The target was a DUF4286 family protein from Lewinellaceae, or possibly one domain of it. Its site was a largely helical surface with adjoining loop and strand residues.

Target sequence: MLIYNVTSKIDHRIHAEWLKWMERAYLPAVMETGTVERYQLTRLLGVDETDGPTYALLLTFNSRLVFNIYQEKHLLSNQKAIKDRWGDSVLSFPSMLDVVLKG

Starting antibody Fv: VH: QVQLQQSGPRLVRPSQTLSLTCAISGDSISRKYNFWSWIRQSPSRGLEWLGRTYYLSKWQDDYAVSVKSRITVNPDTSRNQFTLQLNSVTPEDTALYYCARLNVADEDSVGALDYWGQGTLVTVSS VL: QSALTQPASVSGSPGQSITISCTGTSSDVEDLDEASWYQQHPDKAPKVLLYEVSKRPSGVSSRFSGSKSGNTASLTISGLQAEDQADYHCSSDDTNVHYVFGGGTKLTVL

The two are predicted to dock like this:
């Protein structure tokens, strides 16, 4: 089980519209790929929000193979959808997490 | 118990289409995270993965570069089976053909080709 | 030509340990974190021994173990037995979502 995390800094001016778009457009499209088992969109607490809030989108994949399918077939188009709509108002940093323990 | 049963002709003439069928029992072809593959084996090339079909919101396929222009793998959900079609065969396509499953649905799933068909030796000759 | 290279043959005596290597030869298979190993007896389909480098399916003997260092995965068979005489194949997914097999290794038990 593998988690693909995208940490994003969101400009204050687009924050409310970005959340609506994430809920109503982006995340439904991500789930329609059939590759993502579940997602969590979380807001980082205790960080400097002077230039906007920071969110972590955690996408859970059942295996590395299923993530590789997402990466090969869907990742670039999903990244483009974000860049085309929000430009530099959303700054993102991806990381890969292996689930070593769970309860 | 999952079982894969192969069928199809053992002799094919050059330039014709090789067609094989893999019937599945004990599992569903459309179950999420099931990947259904064709593999062939020859003395000169060893094991060679040819392609797969799977259902993730829609039917999807991946094919090896070496055969991509000639191969089709088709699911048949009503019969719970999948087929290999390889067009324009030559004697270099002579091999022992296998179907196999890869499943990654749960913790007990083996993230490798865990169930194989019995194999079908296909000879391409005049 | 496979993107995974194995020795053509290895041999060992009963009770000894042997190791079979599998090396990625292209950028498409540099990451062998999903490496698998298959055993194949004559006239039979391959049977999975290991997946994700070192994980054993239920029913596979603990005499079979796996490891990885860099772009090389290794299968180790300890306590070698006559029935271990077979062909051994490594495999991996590649970066283009293709599945790749090594050339295979014939193990002879002396």
């Amino acid at each position: 089980m593998l988690i693909y995390n995208v940490t994003s800094k969101i400009d204050h001016r687009i924050h409310a519209e970005w959340l609506k778009w994430m809920e109503r457009a982006y995340l439904p499209a991500v789930m329609e790929t059939g590759t993502v088992e579940r997602y969590q969109l979380t807001r980082l607490l205790g960080v400097d929000e002077t230039d906007g809030p920071t969110y972590a989108l955690l996408l859970t994949f059942n295996s590395r193979l299923v993530f590789n399918i997402y990466q090969e077939k869907h990742l670039l188009s999903n990244q483009k959808a974000i860049k085309d709509r929000w430009g530099d108002s959303v700054l993102s940093f991806p990381s890969m997490l292996d689930v070593v323990l769970k309860g | 118990q999952v079982q894969l049963q192969q069928s199809g002709p053992r002799l094919v003439r050059p330039s014709q289409t090789l067609s094989l069928t893999c019937a599945i029992s004990g599992d569903s072809i459309s179950r999420k995270y099931n990947f259904w593959s064709w593999i062939r084996q020859s003395p000169s090339r060893g094991l060679e993965w040819l392609g797969r079909t799977y259902y993730l919101s829609k039917w999807q396929d991946d094919y090896a570069v070496s055969v991509k222009s000639r191969i089709t793998v088709n699911p048949d959900t009503s019969r719970n089976q999948f087929t290999l079609q390889l067009n324009s065969v030559t004697p270099e396509d002579t091999a022992l053909y296998y179907c196999a499953r890869l499943n990654v649905a749960d913790e007990d799933s083996v993230g490798a080709l865990d169930y194989w068909g019995q194999g079908t030796l296909v000879t391409v000759s005049s | 030509q496979s993107a995974l290279t194995q020795p053509a043959s290895v041999s060992g005596s009963p009770g000894q340990s042997i190791t079979i290597s599998c090396t990625g030869t292209s950028s498409d298979v540099e990451d062998l974190d999903e490496a698998s190993w298959y055993q194949q007896h004559p006239d039979k389909a391959p049977k999975v021994l290991l997946y994700e480098v070192s994980k054993r399916p239920s029913g596979v003997s603990s005499r079979f173990s796996g490891s990885k260092s860099g772009n090389t995965a290794s299968l180790t068979i300890s306590g070698l037995q006559a029935e271990d005489q077979a062909d051994y194949h490594c495999s991996s997914d590649d970066t283009n979502v293709h599945y790749v097999f090594g050339g295979g290794t014939k193990l002879t038990v002396l």

Numbering ran sequentially along each chain, and antibody residues are marked heavy or light. Target L65, V66 and I69 formed a nonpolar patch, bordered by the G34 loop and charged E37, R64 and K73. All structures and binding effects were model predictions, and experiments might show otherwise. Each variant was built on the template, the best design so far.

With L to Y at heavy position 56 and N to K at light position 96, the antibody was predicted to grip less tightly. Heavy L56 had rested against target G34, whereas tyrosine lay against T35 and V66. Light position 96 still only grazed target E72, and heavy K32 gained a salt bridge to target E37. Neither replacement was kept.

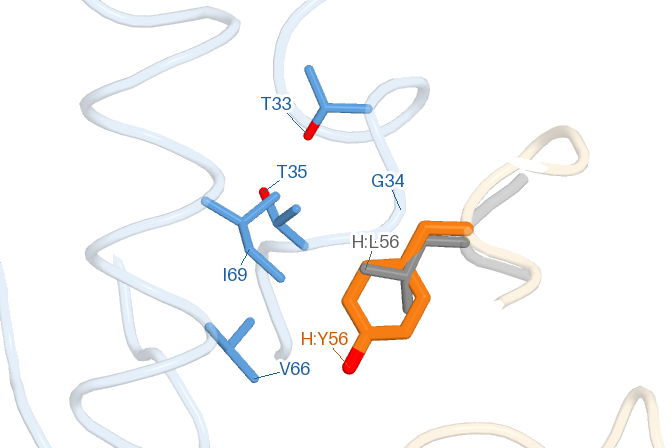
L to Y at heavy position 56 (old side chain gray, new orange), with target T33, G34, T35, V66 and I69 in blue. Each close-up shows one of several predicted models, with close polar atoms joined by dashes; the text follows the consensus of the predictions, so the two can differ.

Benchmarked against the template, N to R at heavy position 103 with D to E at light position 93 ranked about equally for predicted binding. Heavy position 103 made no lasting contact either way. Light D93 had skimmed target L65, and the longer glutamate hydrogen-bonded to N68. However, heavy S57 lost its bond to the target G34 backbone, and light V97 left target I69. The template stood.

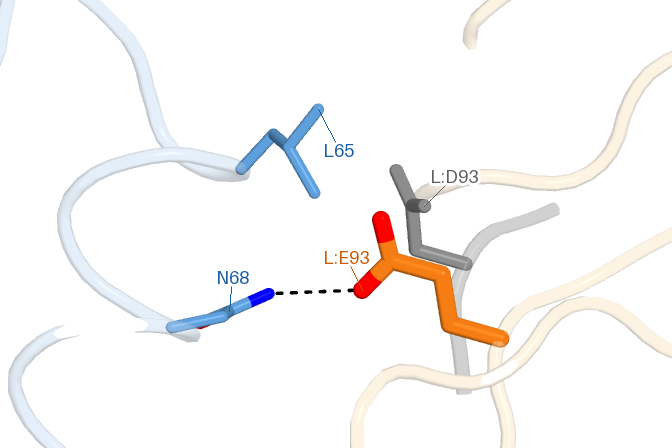
D to E at light position 93, with target L65 and N68.

L to T at heavy position 56 was annotated as affinity-reducing in the prediction. Threonine stayed against target G34 and hydrogen-bonded to the T33 backbone. Heavy K32 and light E34 gained contacts, while heavy S57 lost its bond to target G34. The added contacts apparently did not make up for losing leucine.

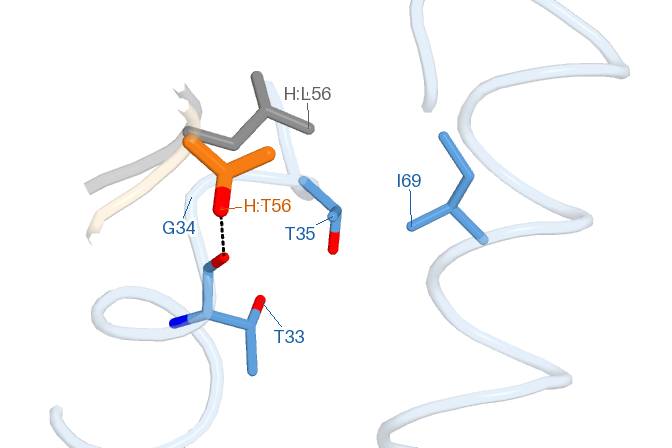
L to T at heavy position 56, with target T33, G34, T35 and I69.

For L to V at heavy position 56, the computed consequence was much worse binding. The complex could not be placed reliably, so contacts offered no explanation. Valine, shorter and branched near the backbone, may have fitted poorly where leucine met target G34.

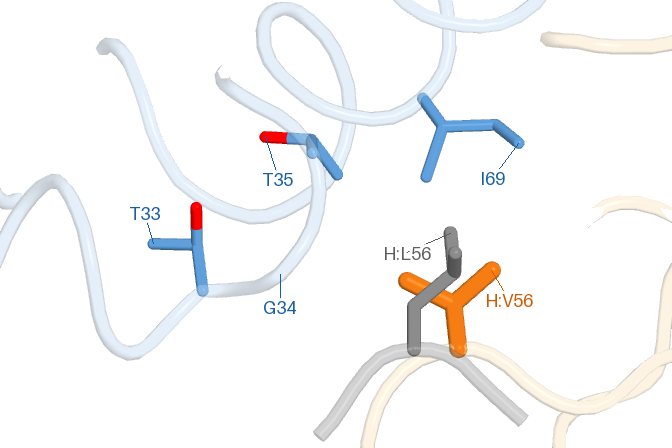
L to V at heavy position 56, with target T33, G34, T35 and I69.

With L to F at heavy position 56, predicted recognition about equalled the template's. The ring kept contact with target G34 and extended to T35 and V66, while the hydrogen bond to the G34 backbone passed from heavy S57 to heavy K32. A larger nonpolar side chain seemed tolerated, but leucine stayed.

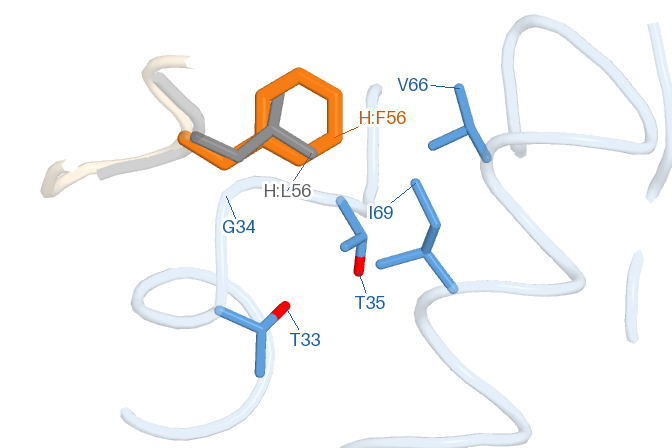
L to F at heavy position 56, with target T33, G34, T35, V66 and I69.

After D to P at light position 31, modelled affinity was roughly maintained. Proline gave up the salt bridge to target R64 and formed nothing stable in its place, suggesting that this bridge was dispensable. The template was unchanged.

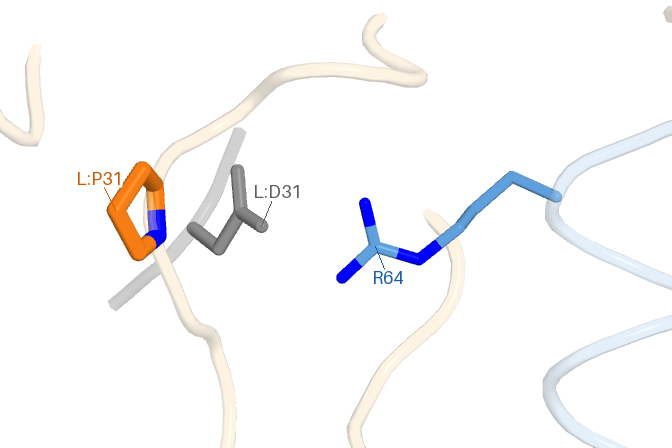
D to P at light position 31, with target R64.

Carrying L to Y at heavy position 56 alone, the antibody was predicted to grip far less tightly. No dependable pose emerged to compare with leucine's packing on target G34. Since phenylalanine had been tolerated, the added hydroxyl was the likely liability. Why the earlier paired variant suffered less was unclear.

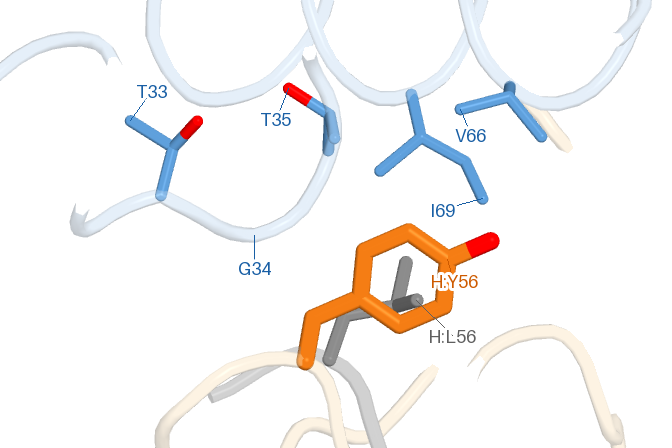
L to Y at heavy position 56, with target T33, G34, T35, V66 and I69.

Against the template, Y to Q at heavy position 33 ranked lower for predicted binding. Tyrosine had hydrogen-bonded to target E37 and lain against N62 and V66, and glutamine held none of these. Heavy S57 also lost its bond to target G34. A new salt bridge from heavy K32 to target E37 apparently could not compensate.

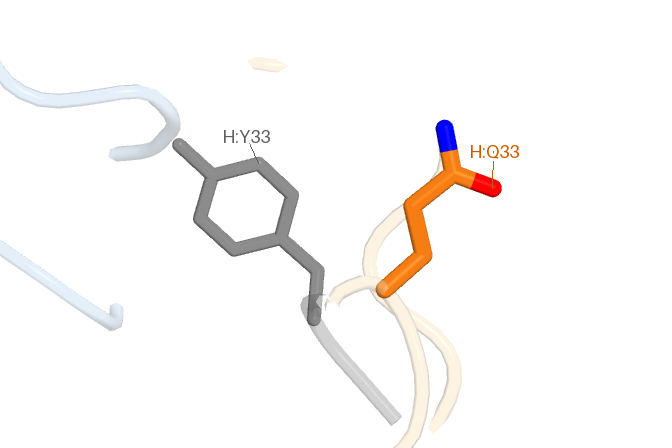
Y to Q at heavy position 33, with the old binder laid onto the new pose.

Q to D at heavy position 60 was annotated as affinity-enhancing in the prediction. Glutamine had only brushed target T33 and K73, whereas aspartate settled against K73 in a salt bridge. Heavy L56 gained packing on target I69, and heavy K32 took over from heavy S57 at target G34. More negative charge beside the lysine, already paired with heavy D62, plausibly drove the gain. This variant became the template.

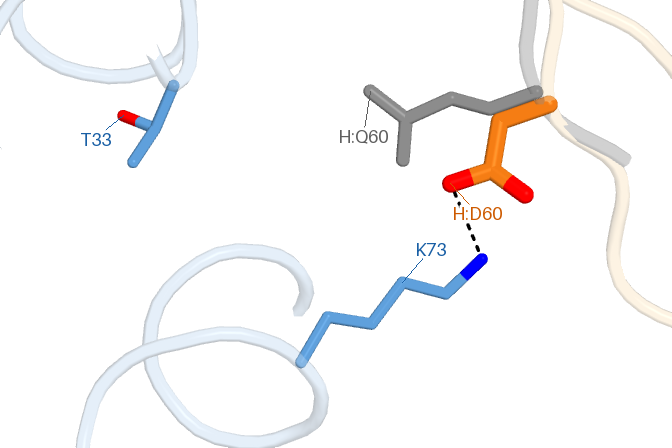
Q to D at heavy position 60, with target T33 and K73.

For D to T at light position 94, the computed consequence was better binding. Aspartate had scarcely reached target N68, while threonine hydrogen-bonded to it through its own backbone. The benefit may therefore have come from how the loop sat. The replacement was carried forward.

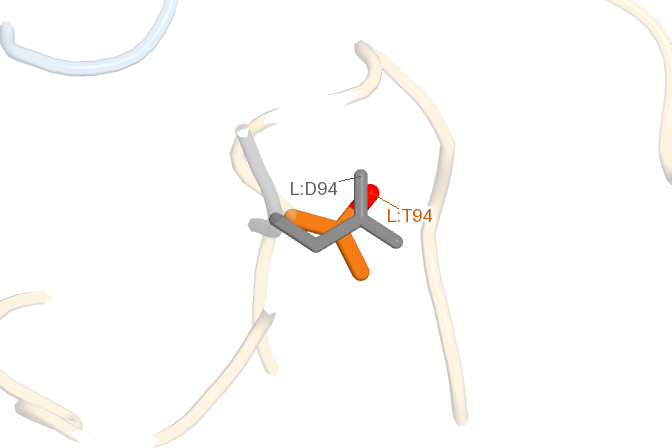
D to T at light position 94.

With L to H at heavy position 56, predicted recognition was far poorer than the template's. Histidine remained against target G34 but lost I69, and heavy S57 lost a bond to the target T33 backbone. A polar ring probably suited this edge of the nonpolar patch badly.

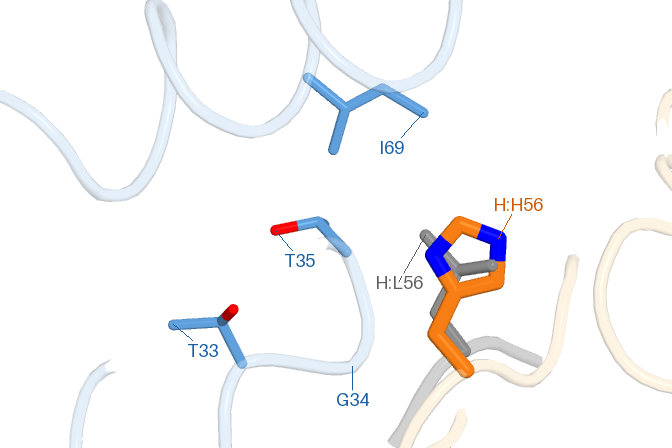
L to H at heavy position 56, with target T33, G34, T35 and I69.

After L to I at heavy position 56, modelled affinity decreased. Isoleucine kept target G34 and I69 and added T35. However, heavy Y33 traded its bond to target E37 for one to the G34 backbone, and heavy S57 released the target E32 backbone. Branching nearer the main chain may have displaced these neighbours, and leucine was retained.

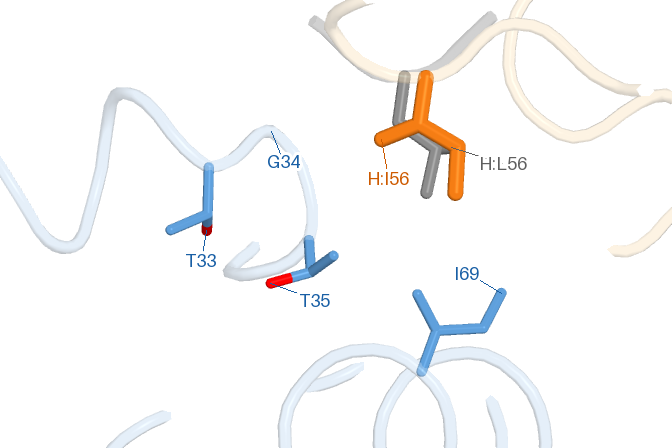
L to I at heavy position 56, with target T33, G34, T35 and I69.

With Y to N at heavy position 33, the antibody was expected to grip less tightly. Asparagine lost the contacts with target E37 and N62 and only grazed V66. Like glutamine, it seemed unable to match the ring's reach and packing surface.

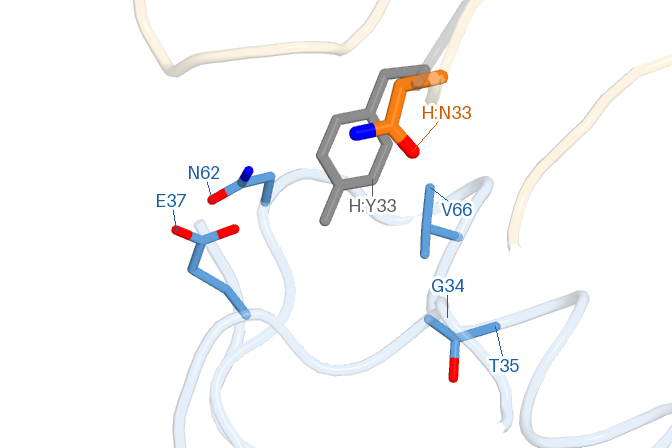
Y to N at heavy position 33, with target G34, T35, E37, N62 and V66.

Benchmarked against the template, G to K at heavy position 111 with E to D at light position 34 ranked higher for predicted binding. Glycine had made no persistent contact, whereas lysine hydrogen-bonded to the target N62 backbone. The shorter light D34 still lay against target R64. Heavy R52 gained packing on target L65, and light D93 a hydrogen bond to target N68. Both replacements entered the template, their separate contributions unresolved.

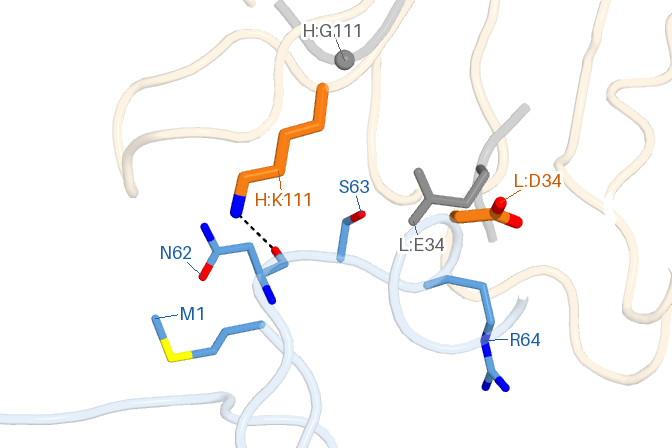
E to D at light position 34 and G to K at heavy position 111, with target M1, N62, S63 and R64.

D to F at light position 33 with N to D at light position 96 was annotated as roughly affinity-neutral in the prediction. Phenylalanine exchanged a salt bridge to target R64 for packing against target L2, R64 and D98. Light position 96 stayed at the fringe of target E72, and light D93 lost its bond to target N68. Gains and losses may have cancelled, and neither replacement was kept.

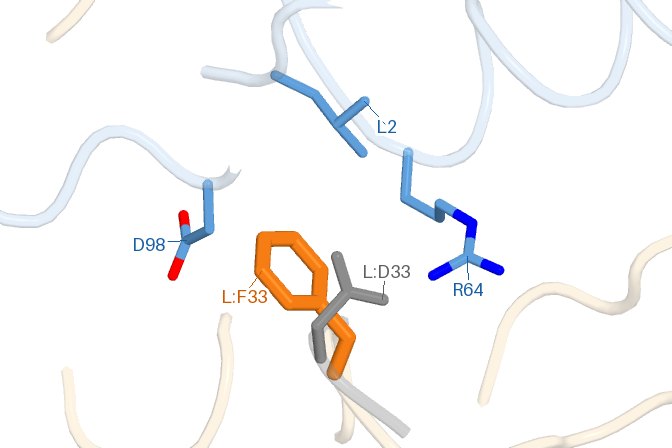
D to F at light position 33, with target L2, R64 and D98.

For F to L at heavy position 35, the computed consequence was worse binding. Phenylalanine had spanned target L65, V66 and I69, but leucine reached only L65. Heavy Y33 and heavy K111 lost their contacts with target N62, although heavy V104 picked up target V66 and heavy K111 met target S63. The smaller side chain probably covered the patch too thinly.

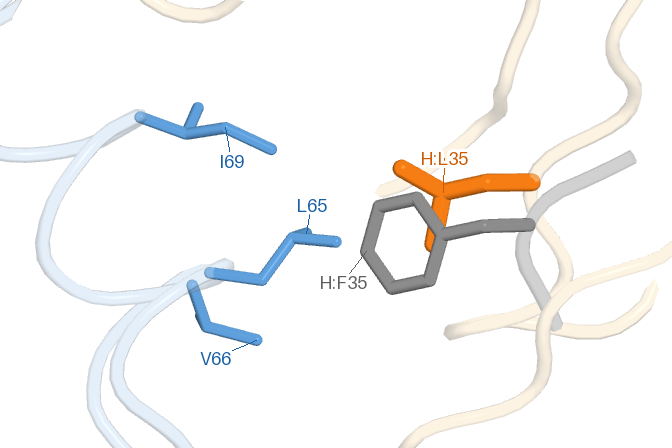
F to L at heavy position 35, with target L65, V66 and I69.

The best design combined heavy D60 and K111 with light D34 and T94. It ranked far above the start for predicted binding, and its interface was modelled with confidence.

Final sequence: VH: QVQLQQSGPRLVRPSQTLSLTCAISGDSISRKYNFWSWIRQSPSRGLEWLGRTYYLSKWDDDYAVSVKSRITVNPDTSRNQFTLQLNSVTPEDTALYYCARLNVADEDSVKALDYWGQGTLVTVSS VL: QSALTQPASVSGSPGQSITISCTGTSSDVEDLDDASWYQQHPDKAPKVLLYEVSKRPSGVSSRFSGSKSGNTASLTISGLQAEDQADYHCSSDTTNVHYVFGGGTKLTVL

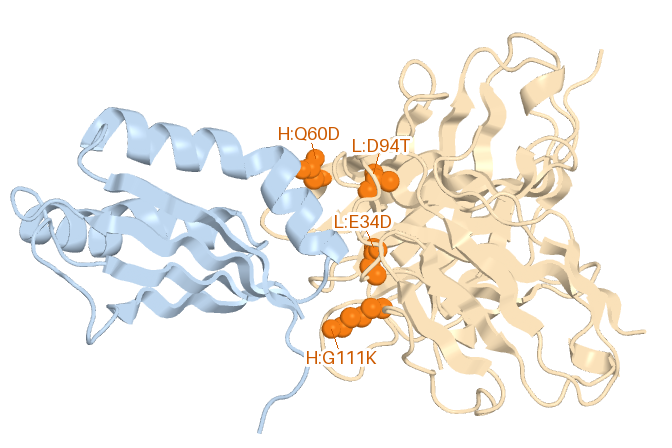
The final complex, with the target pale blue, the binder pale orange and side chains that differ from the start as orange spheres.

Overall, the predictions favored aromatic cover for the target's nonpolar patch: heavy F35 across L65, V66 and I69, and heavy Y33 against V66 with a hydrogen bond to E37. Heavy position 56, beside target G34, did best with leucine or phenylalanine, both nonpolar and unbranched at the beta carbon. Around this core, they favored an acid at heavy position 60 facing target K73, threonine at light position 94 by target N68, and the pairing of heavy K111 with light D34 near target N62 and R64. The replacements tried at light positions 31, 33 and 93 were tolerated, alone or paired, without clear gain. The predictions argued against smaller, nonaromatic residues at heavy positions 33 and 35, and against polar or beta-branched ones at heavy position 56, even when these added contacts.